# Substitutions in a minibinder against Bdellovibrio serine protease spb1

Target sequence (serine protease spb1, possibly a single domain of it): MQRLSTLTLLTLWASLSWALPTFDGNDVTSQKEYKFSTTDKEATVLIFISAKCPCSASHEPLLKNLSTEFKDMQFVGVHSNSDETAEETQRHFAEAQLPFPVIQDRKSKLANELGALKTPHAFVFNKKGEMVYHGGVTDSHVGPSAKKFFLKEVLEDIHAGKAPRHKEGRALGCYIQREDS

Starting minibinder, 65 residues: GYEDYDSDELYRMVENDPEARRYYDKYYDYFKRYLSDFDPDDPDYDEQVRRAFLENVAYRFLYRR

Structure prediction before any mutation:
């Protein structure tokens, strides 16, 4: 007979609160080392994106617009797919011209730490470094077809000094490919 | 845009663009294998995946010039 599991469940629940990780890696285009941690910005937006995933690519214009609209926030793209060569990745993101760095996540370490499964997959941390959203960018696998804009709405709420109306959501897109182990 | 066309119309447009057709033929199985959006047990699953891919191909080659 299980003992009073309520306390254990509460402890497990508390351990699921994610904090903004300290992260460093090379920018996939410039190969310059990039580091980030806590910042004076109102939020940090980590976005897992792929060079080959058409779902990810179709959201790049929206992500560019969001990063330009919300200059009070730090945007960082994260490239975690093991099935994309450095050349393919560099070529894609050099062409994309995103106004924020896209950082190589070696061995999918950051994806594993955050539970990122798909591209595009967003993780938003408030000024205190607490995760306040994880999920899709929009309700569509094709950005231009979106009718609901989950990430945008989260950022609007944070910008207005409000708690985000979305805390989590289903990410749509392609599964992040990891090396066989 | 491509939202105005059904899947068969979109496929014919893709077929008539050599780059779009080559991309479709090369990457459809990849996309079907890794797309996470739909339930594989849904009786409409194959059409859902086909439509999703066609929309992405059309965006990439026919409407993003």
């Amino acid at each position: 007979m299980q003992r009073l599991s309520t306390l254990t469940l509460l402890t497990l629940w508390a351990s699921l609160s994610w904090a903004l990780p300290t992260f460093d890696g090379n920018d996939v285009t410039s190969q310059k080392e990039y580091k980030f941690s806590t910042t004076d910005k109102e939020a940090t937006v980590l976005i897992f994106i792929s060079a080959k995933c058409p779902c990810s690519a179709s959201h790049e214009p929206l992500l560019k617009n969001l990063s330009t609209e919300f200059k009070d926030m730090q945007f960082v793209g994260v490239h975690s797919n093991s099935d994309e060569t450095a050349e393919e990745t560099q070529r894609h993101f050099a062409e994309a011209q995103l106004p924020f760095p896209v950082i190589q996540d070696r061995k999918s370490k950051l994806a594993n730490e955050l539970g990122a499964l798909k591209t595009p997959h967003a993780f938003v941390f408030n000024k205190k470094g607490e995760m306040v959203y994880h999920g899709g960018v929009t309700d569509s696998h094709v950005g231009p077809s979106a009718k609901k804009f989950f990430l945008k709405e989260v950022l609007e709420d944070i910008h207005a000094g409000k708690a985000p109306r979305h805390k989590e959501g289903r990410a749509l897109g392609c599964y992040i490919q990891r090396e066989d182990s | 845009g491509y939202e105005d066309y059904d899947s068969d119309e979109l496929y014919r447009m893709v077929e008539n663009d050599p780059e779009a057709r080559r991309y479709y033929d090369k990457y459809y199985d990849y996309f079907k294998r890794y797309l996470s959006d739909f339930d594989p047990d849904d009786p409409d699953y194959d059409e859902q995946v086909r439509r999703a891919f066609l929309e992405n191909v059309a965006y990439r080659f026919l409407y993003r010039r």

The site on the target comprised a helical patch around Pro54, Cys55 and Ser58, a segment from His141 to Ser145, and loop residues including Lys118 and Arg170 to Gln177. The binder faced it with its second and third helices, the loop between them, and its N-terminus. All structures and binding effects described here were computed and would need confirmation by experiment.

Each candidate was built on and compared with the reference, meaning the best design up to that point.

## Leucine 35 to glutamate, asparagine 56 to valine and tyrosine 59 to lysine

In the starting binder, loop residue Leu35 lay against target Gly173. On helix 3, Asn56 touched target Pro54, and Tyr59 covered target Ser58, Val142 and Pro144. Following substitution to glutamate, valine and lysine, respectively, predicted binding was reduced. The candidate could not be placed reliably on the target and was dropped. Charges at two packing positions may have been unfavorable, but no substitution could be blamed individually.

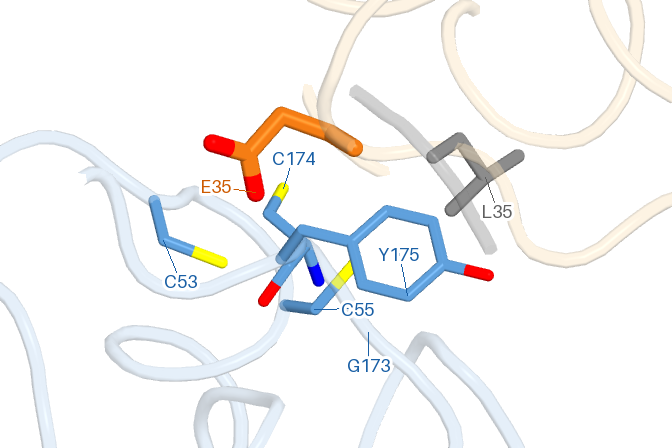
Leucine 35 (gray) to glutamate (orange), overlaid on the reference pose, with target Cys53, Cys55 and Gly173 to Tyr175 in blue. Dashes in these pictures mark polar contacts in a single prediction; only those that persist from model to model count as bonds in the text.

## Glutamate 55 to tyrosine

Binder Glu55, on helix 3, formed a hydrogen bond with target His141. What tyrosine did to modelled binding was weaken it, and the reference stood. No dependable pose emerged, so poor accommodation of the large ring was only a possible explanation.

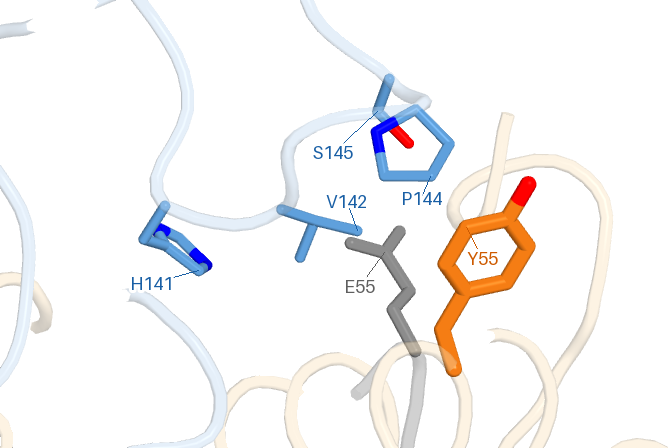
Glutamate 55 to tyrosine, with target His141, Val142, Pro144 and Ser145.

## Glycine 1 to serine

Gly1, at the binder's N-terminus, had no persistent contact with the target. The serine mutant showed enhanced predicted binding and became the reference. Ser1 made no lasting contact either, but binder Glu3 gained a hydrogen bond to target Ser145. Because serine is less flexible than glycine, it may have helped to position the terminal loop.

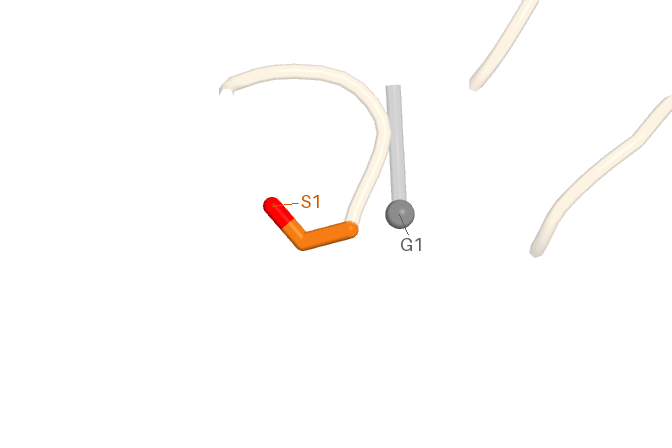
Glycine 1 to serine, with no target residue near enough to be drawn.

## Phenylalanine 31 to leucine

Binder Phe31, on helix 2, rested on target Pro54 and Cys55. Judged by the predictions, leucine was a large loss for binding, and Phe31 was retained. The complex could not be modelled with confidence. Leucine is also hydrophobic, which suggested that this patch needed the size or flat face of the ring.

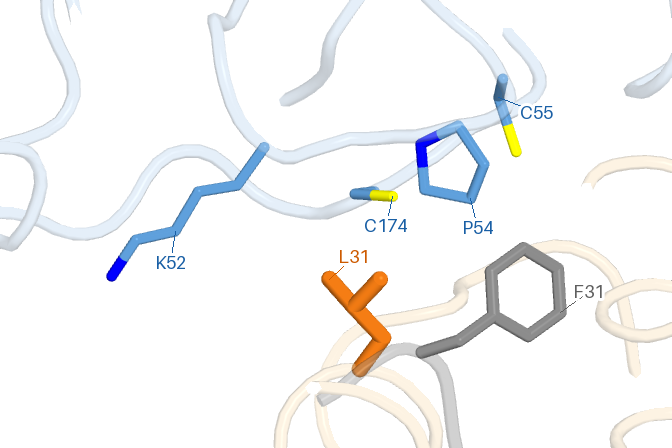
Phenylalanine 31 to leucine, with target Lys52, Pro54, Cys55 and Cys174.

## Asparagine 56 to leucine

Binder Asn56 presented a polar side chain from helix 3 to target Pro54. Following substitution to leucine, computed binding was enhanced, and the candidate became the reference. Leu56 kept the contact with target Pro54 and also reached Cys55 and Val142. Fuller coverage of this nonpolar surface apparently outweighed two losses: the hydrogen bond from binder Glu55 to target His141, and the contact of binder Tyr59 with target Val142.

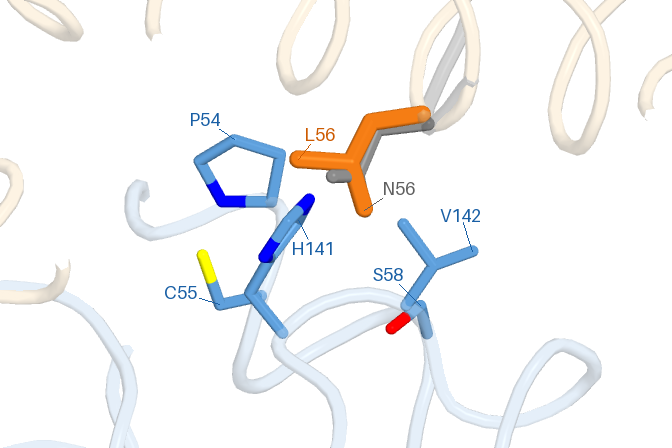
Asparagine 56 to leucine, with target Pro54, Cys55, Ser58, His141 and Val142.

## Arginine 21 to lysine

Binder Arg21 sat on helix 2 without engaging the target. The predicted effect of lysine was to weaken binding, so arginine stayed. Lys21 was likewise out of contact and carried the same charge. The interface contacts did not explain the result.

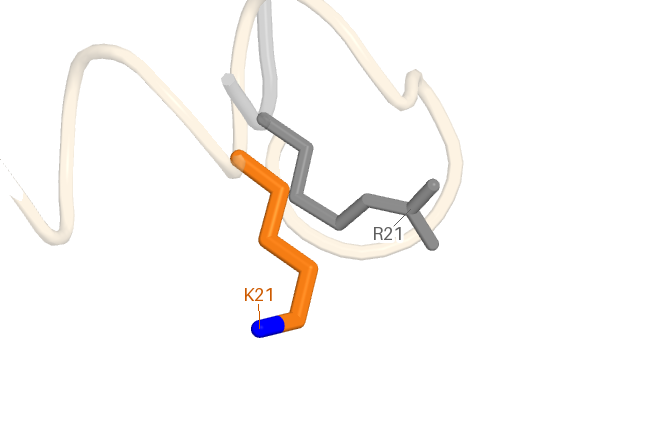
Arginine 21 to lysine, too far from the target for any of its residues to appear.

## Leucine 35 to asparagine

Leu35, in the binder's loop between helices 2 and 3, leaned on target Gly173. The asparagine mutant showed greatly diminished predicted binding and was discarded. Asn35 only grazed target Gly173, Cys174 and Tyr175, and binder Glu3 lost its packing against target Ser145. Glycine leaves the target's backbone exposed, and a short polar amide probably covered that surface less well than leucine.

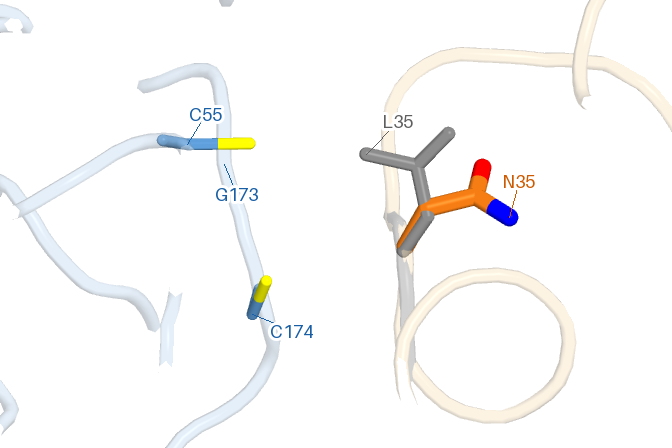
Leucine 35 to asparagine, with target Cys55, Gly173 and Cys174.

## Glutamate 3 to arginine

Glu3, in the binder's N-terminal loop, touched and hydrogen-bonded to target Ser145 and formed a salt bridge with target Lys147. On the computed evidence, arginine was a loss for binding, and it was not adopted. Arg3 still lay against Ser145, but both polar interactions were gone. The likely cause was charge reversal beside the target's lysine.

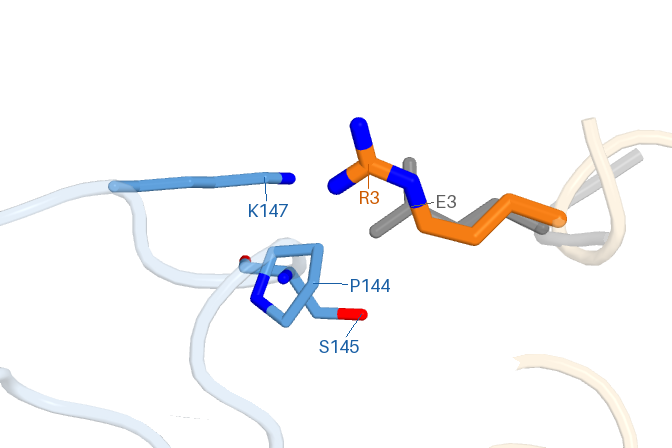
Glutamate 3 to arginine, with target Pro144, Ser145 and Lys147.

## Leucine 35 to lysine, phenylalanine 38 to tryptophan and glutamate 55 to glutamine

Binder loop residues Leu35 and Phe38 contacted target Gly173 and His141, respectively, while Glu55 on helix 3 only brushed target His141, Val142 and Ser145. Following substitution to lysine, tryptophan and glutamine, predicted binding was reduced, and none was kept.

Lys35 formed a salt bridge with target Asp83, hydrogen-bonded to target Asn81 and the Tyr175 backbone, and touched target Cys174. Trp38 stayed on target His141, and Gln55 met target Val142. However, binder Tyr34 lost its backbone pairing with target Tyr175 and its contact with Gln177, and binder Tyr2 lost its hydrogen bond to target Ser145. The new interactions may not have repaid those displaced, although the individual effects were unresolved.

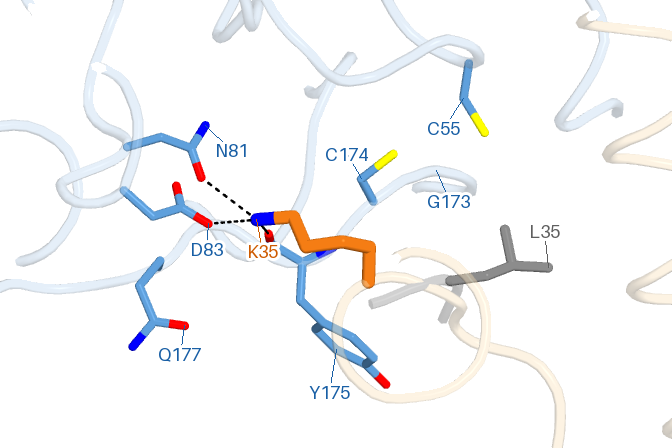
Leucine 35 to lysine, with target Asn81, Asp83, Gly173, Cys174 and Tyr175.

## Aspartate 37 to tyrosine

Binder loop residue Asp37 hydrogen-bonded to target His141 and the Gly173 backbone, touched target Leu172, and bonded through its own backbone to target Arg170. What tyrosine did to predicted binding was weaken it severely, and Asp37 remained. No reliable pose was found. A bulky neutral ring presumably could not reproduce the polar network of a compact carboxylate.

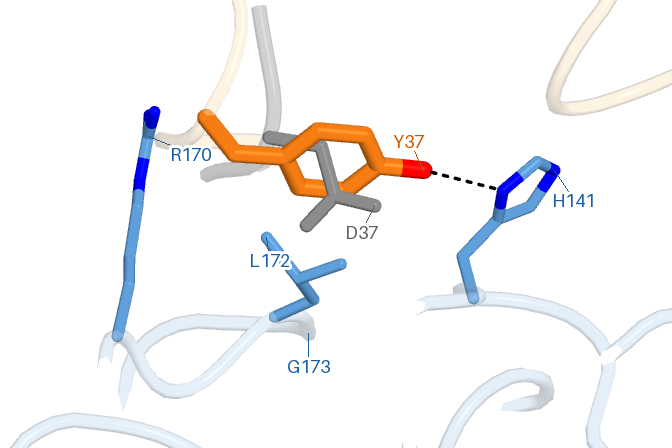
Aspartate 37 to tyrosine, with target His141, Arg170, Leu172 and Gly173.

## Alanine 52 to threonine

Binder Ala52, on helix 3, sat against target His141. The threonine mutant showed greatly enhanced predicted binding and became the reference.

Thr52 touched the same histidine, but contacts shifted elsewhere. Binder Tyr2 reached target Pro144, binder Leu35 reached target Cys174, and binder Ser36 lost its packing against target Lys118. Binder Tyr34 exchanged its backbone pairing with target Tyr175 and its packing against Gln177 for a hydrogen bond from its backbone to Gln177. The larger, branched side chain may have seated the binder better, although the contacts did not clearly account for the size of the gain.

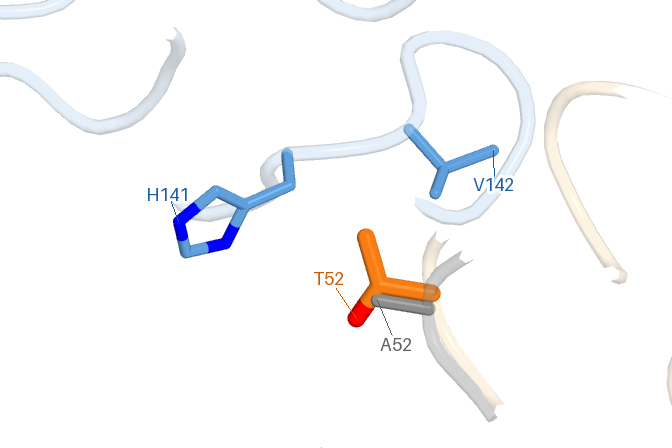
Alanine 52 to threonine, with target His141 and Val142.

## Tyrosine 34 to histidine, threonine 52 to valine and tyrosine 59 to tryptophan

The backbone of binder Tyr34, on helix 2, hydrogen-bonded to target Gln177. On helix 3, Thr52 touched target His141, and Tyr59 touched target Ser58 and Pro144. As modelled, the combination of histidine, valine and tryptophan was a gain for binding, and all three were carried forward.

His34 hydrogen-bonded to target Asp83 and both packed against and paired backbones with target Tyr175. Val52 remained on target His141, while Trp59 added target Pro61 to the tyrosine's contacts. Binder Phe31 gained target Cys174, binder Leu35 shifted from that cysteine to Gly173, and binder Tyr2 left target Pro144. Binder Tyr30 traded a hydrogen bond with target Asp83 for contact with target Lys52. The histidine's polar bonds and the broader indole were plausible contributors, but neither was tested alone.

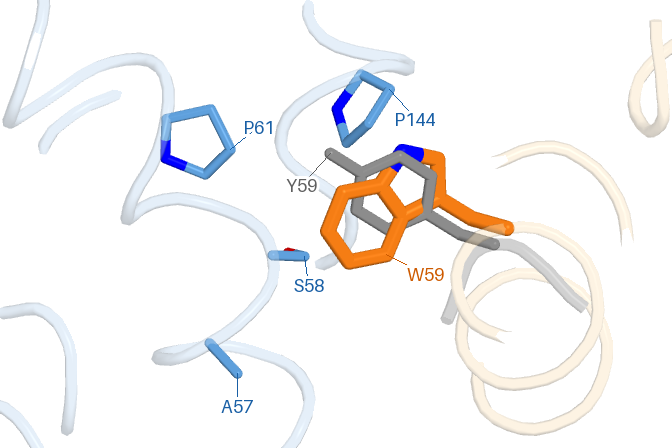
Tyrosine 59 to tryptophan, with target Ala57, Ser58, Pro61 and Pro144.

## Tyrosine 30 to tryptophan

Binder Tyr30, on helix 2, lay along target Lys52. Following substitution to tryptophan, predicted binding was essentially unaltered, and the reference kept tyrosine. Trp30 touched target Cys53 and Cys174 as well as Lys52. Either aromatic ring seemed adequate, with little to be gained from wider contact.

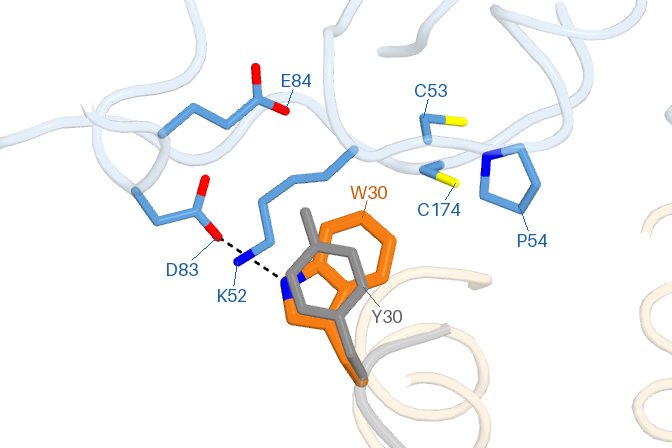
Tyrosine 30 to tryptophan, with target Lys52, Cys53, Asp83 and Cys174.

## Histidine 34 to proline

Binder His34, at the end of helix 2, hydrogen-bonded to target Asp83 and engaged target Tyr175 through packing and backbone pairing. The computed effect of proline was to weaken binding sharply, and it was rejected.

Pro34 made only glancing contact with target Cys174 and Tyr175. Among the wider changes, binder Arg33 gained a salt bridge with target Asp83, but binder Asp37 lost its own with target Lys118, and binder Tyr2 lost its hydrogen bond to target Ser145. Proline lacks both a backbone amide hydrogen and a polar side chain, and its rigid ring probably also distorted the junction of helix and loop.

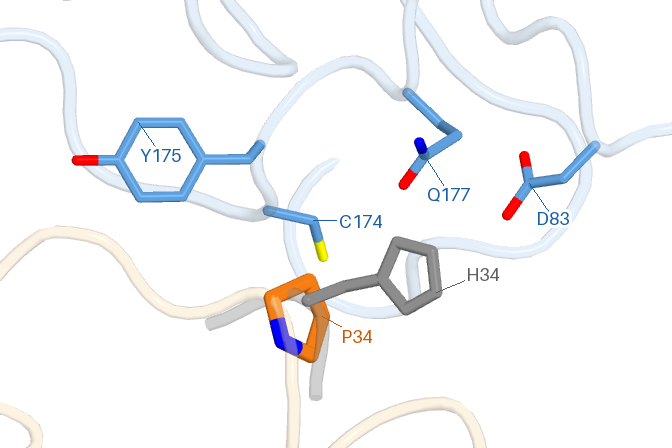
Histidine 34 to proline, with target Asp83, Cys174, Tyr175 and Gln177.

## Leucine 56 to tyrosine

Binder Leu56, on helix 3, spanned target Pro54, Cys55 and Val142. In the tyrosine mutant, predicted binding was roughly preserved, and the reference was unchanged. Tyr56 lay on target Pro54, Ala57 and Ser58, while binder Glu3 lost its hydrogen bond to target Ser145. The ring appeared to exchange one packing surface for another of similar value.

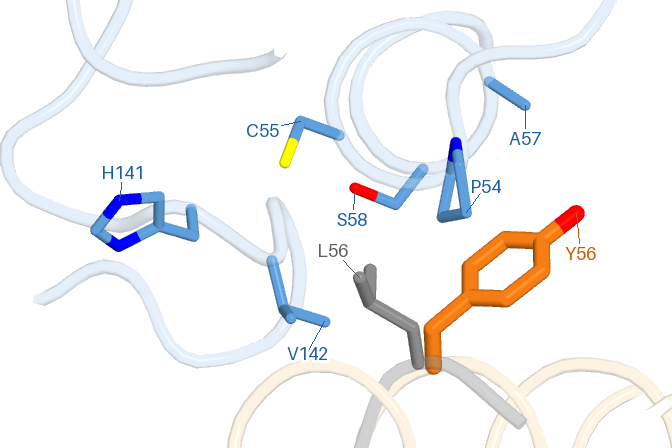
Leucine 56 to tyrosine, with target Pro54, Cys55, Ala57, Ser58 and Val142.

## Phenylalanine 53 to lysine

Binder Phe53, on helix 3, pressed against target Pro54. Judged by the predictions, lysine was a major loss for binding, and phenylalanine was kept. Lys53 had no stable target contact. Binder Tyr30 gained target Cys53, Pro54 and Cys174, but binder Phe31 lost target Cys174, Leu35 lost target Gly173, and Glu3 lost its hydrogen bond to target Ser145. A flexible, charged side chain probably disrupted the hydrophobic cluster around the target's proline.

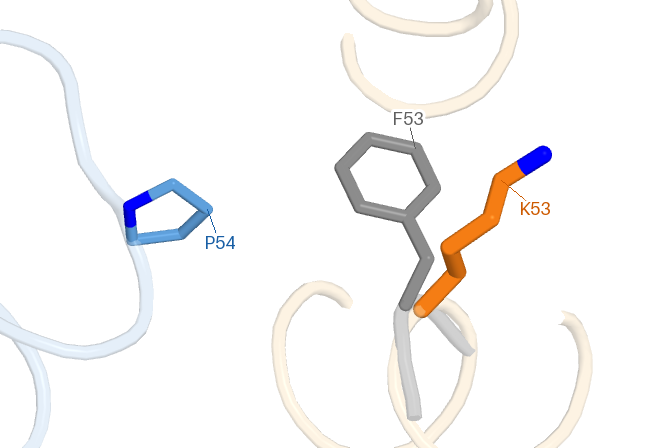
Phenylalanine 53 to lysine, with target Pro54.

## Aspartate 37 to glutamate

In this reference, binder loop residue Asp37 formed a salt bridge with target Lys118, hydrogen-bonded to target His141 and the Gly173 backbone, and packed against His141 and Leu172. Following substitution to glutamate, modelled binding was reduced, so aspartate stayed.

Glu37 retained the salt bridge and packing but neither hydrogen bond. Binder Ser36 gained a hydrogen bond to target Lys118, whereas binder Leu35 and Phe38 lost target Gly173 and His141, respectively. Charge alone seemed insufficient, as the extra methylene probably moved the carboxylate out of hydrogen-bonding position.

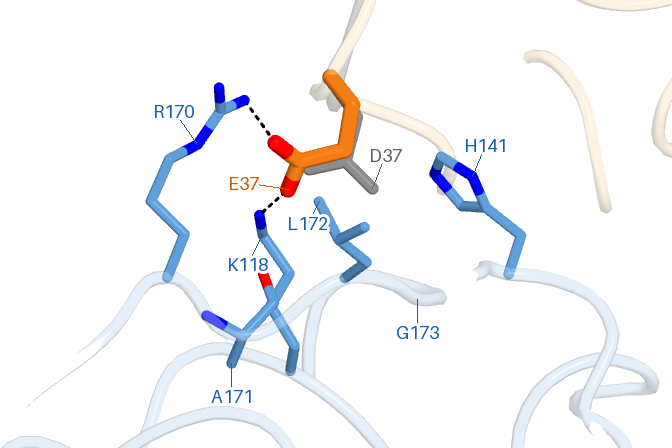
Aspartate 37 to glutamate, with target Lys118, His141, Leu172 and Gly173.

## Phenylalanine 31 to leucine in the updated reference

Binder Phe31, on helix 2, now contacted target Cys174 as well as Pro54 and Cys55. What leucine did to predicted binding in this background was weaken it, and the reference stood. Leu31 reached only target Pro54, and binder Glu3 lost its hydrogen bond to target Ser145. Leucine again appeared too small to replace the ring. The penalty was milder than before, perhaps because the rest of the interface now held the binder in place.

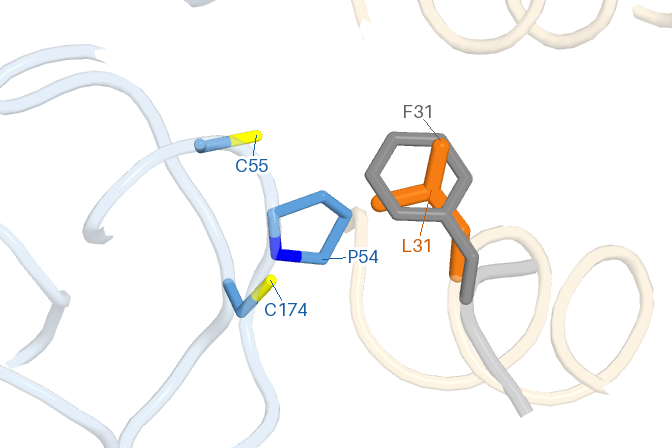
Phenylalanine 31 to leucine, with target Pro54, Cys55 and Cys174.

## The resulting design

The best design overall had the sequence: SYEDYDSDELYRMVENDPEARRYYDKYYDYFKRHLSDFDPDDPDYDEQVRRVFLELVAWRFLYRR

It differed from the start by glycine 1 to serine, tyrosine 34 to histidine, alanine 52 to valine (by way of threonine), asparagine 56 to leucine and tyrosine 59 to tryptophan. Its predicted binding was far better than that of the starting design, and its interface was modelled with confidence.

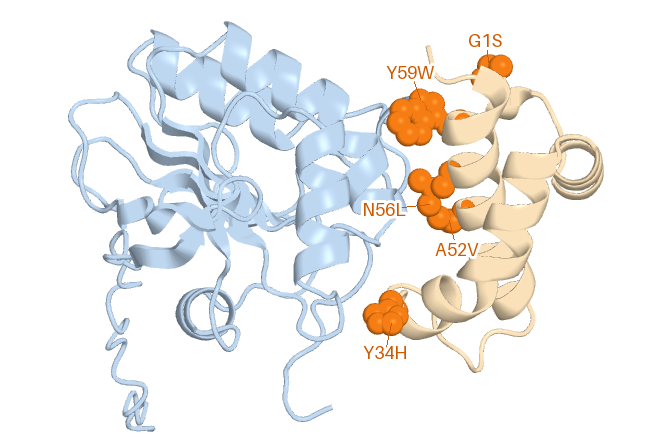
The final complex, with the target in pale blue, the binder in pale orange and the side chains that differ from the start as orange spheres.

## What the predictions favored

The predictions favored hydrophobic coverage of target Pro54 and its neighbors, with phenylalanine at binder positions 31 and 53 and leucine or tyrosine at 56. Against target His141, threonine at binder position 52 was much preferred to alanine. Valine there, histidine at 34 and tryptophan at 59 were supported only as a set.

Along the target's loops, the models favored precise geometry. Binder position 37 was best served by aspartate, which linked target Lys118, His141 and Gly173. Leucine suited position 35, and position 34 appeared to need a backbone free to hydrogen-bond near target Tyr175. At the binder's N-terminus, serine was preferred at position 1, as was glutamate at position 3, facing target Ser145 and Lys147.

The predictions argued against a smaller side chain at binder position 31, proline at 34, asparagine at 35, a longer or bulkier residue at 37, and positive charge at 3 or 53. Additional contacts did not guarantee better predicted binding, and even a conservative substitution away from the interface, at position 21, carried a computed cost.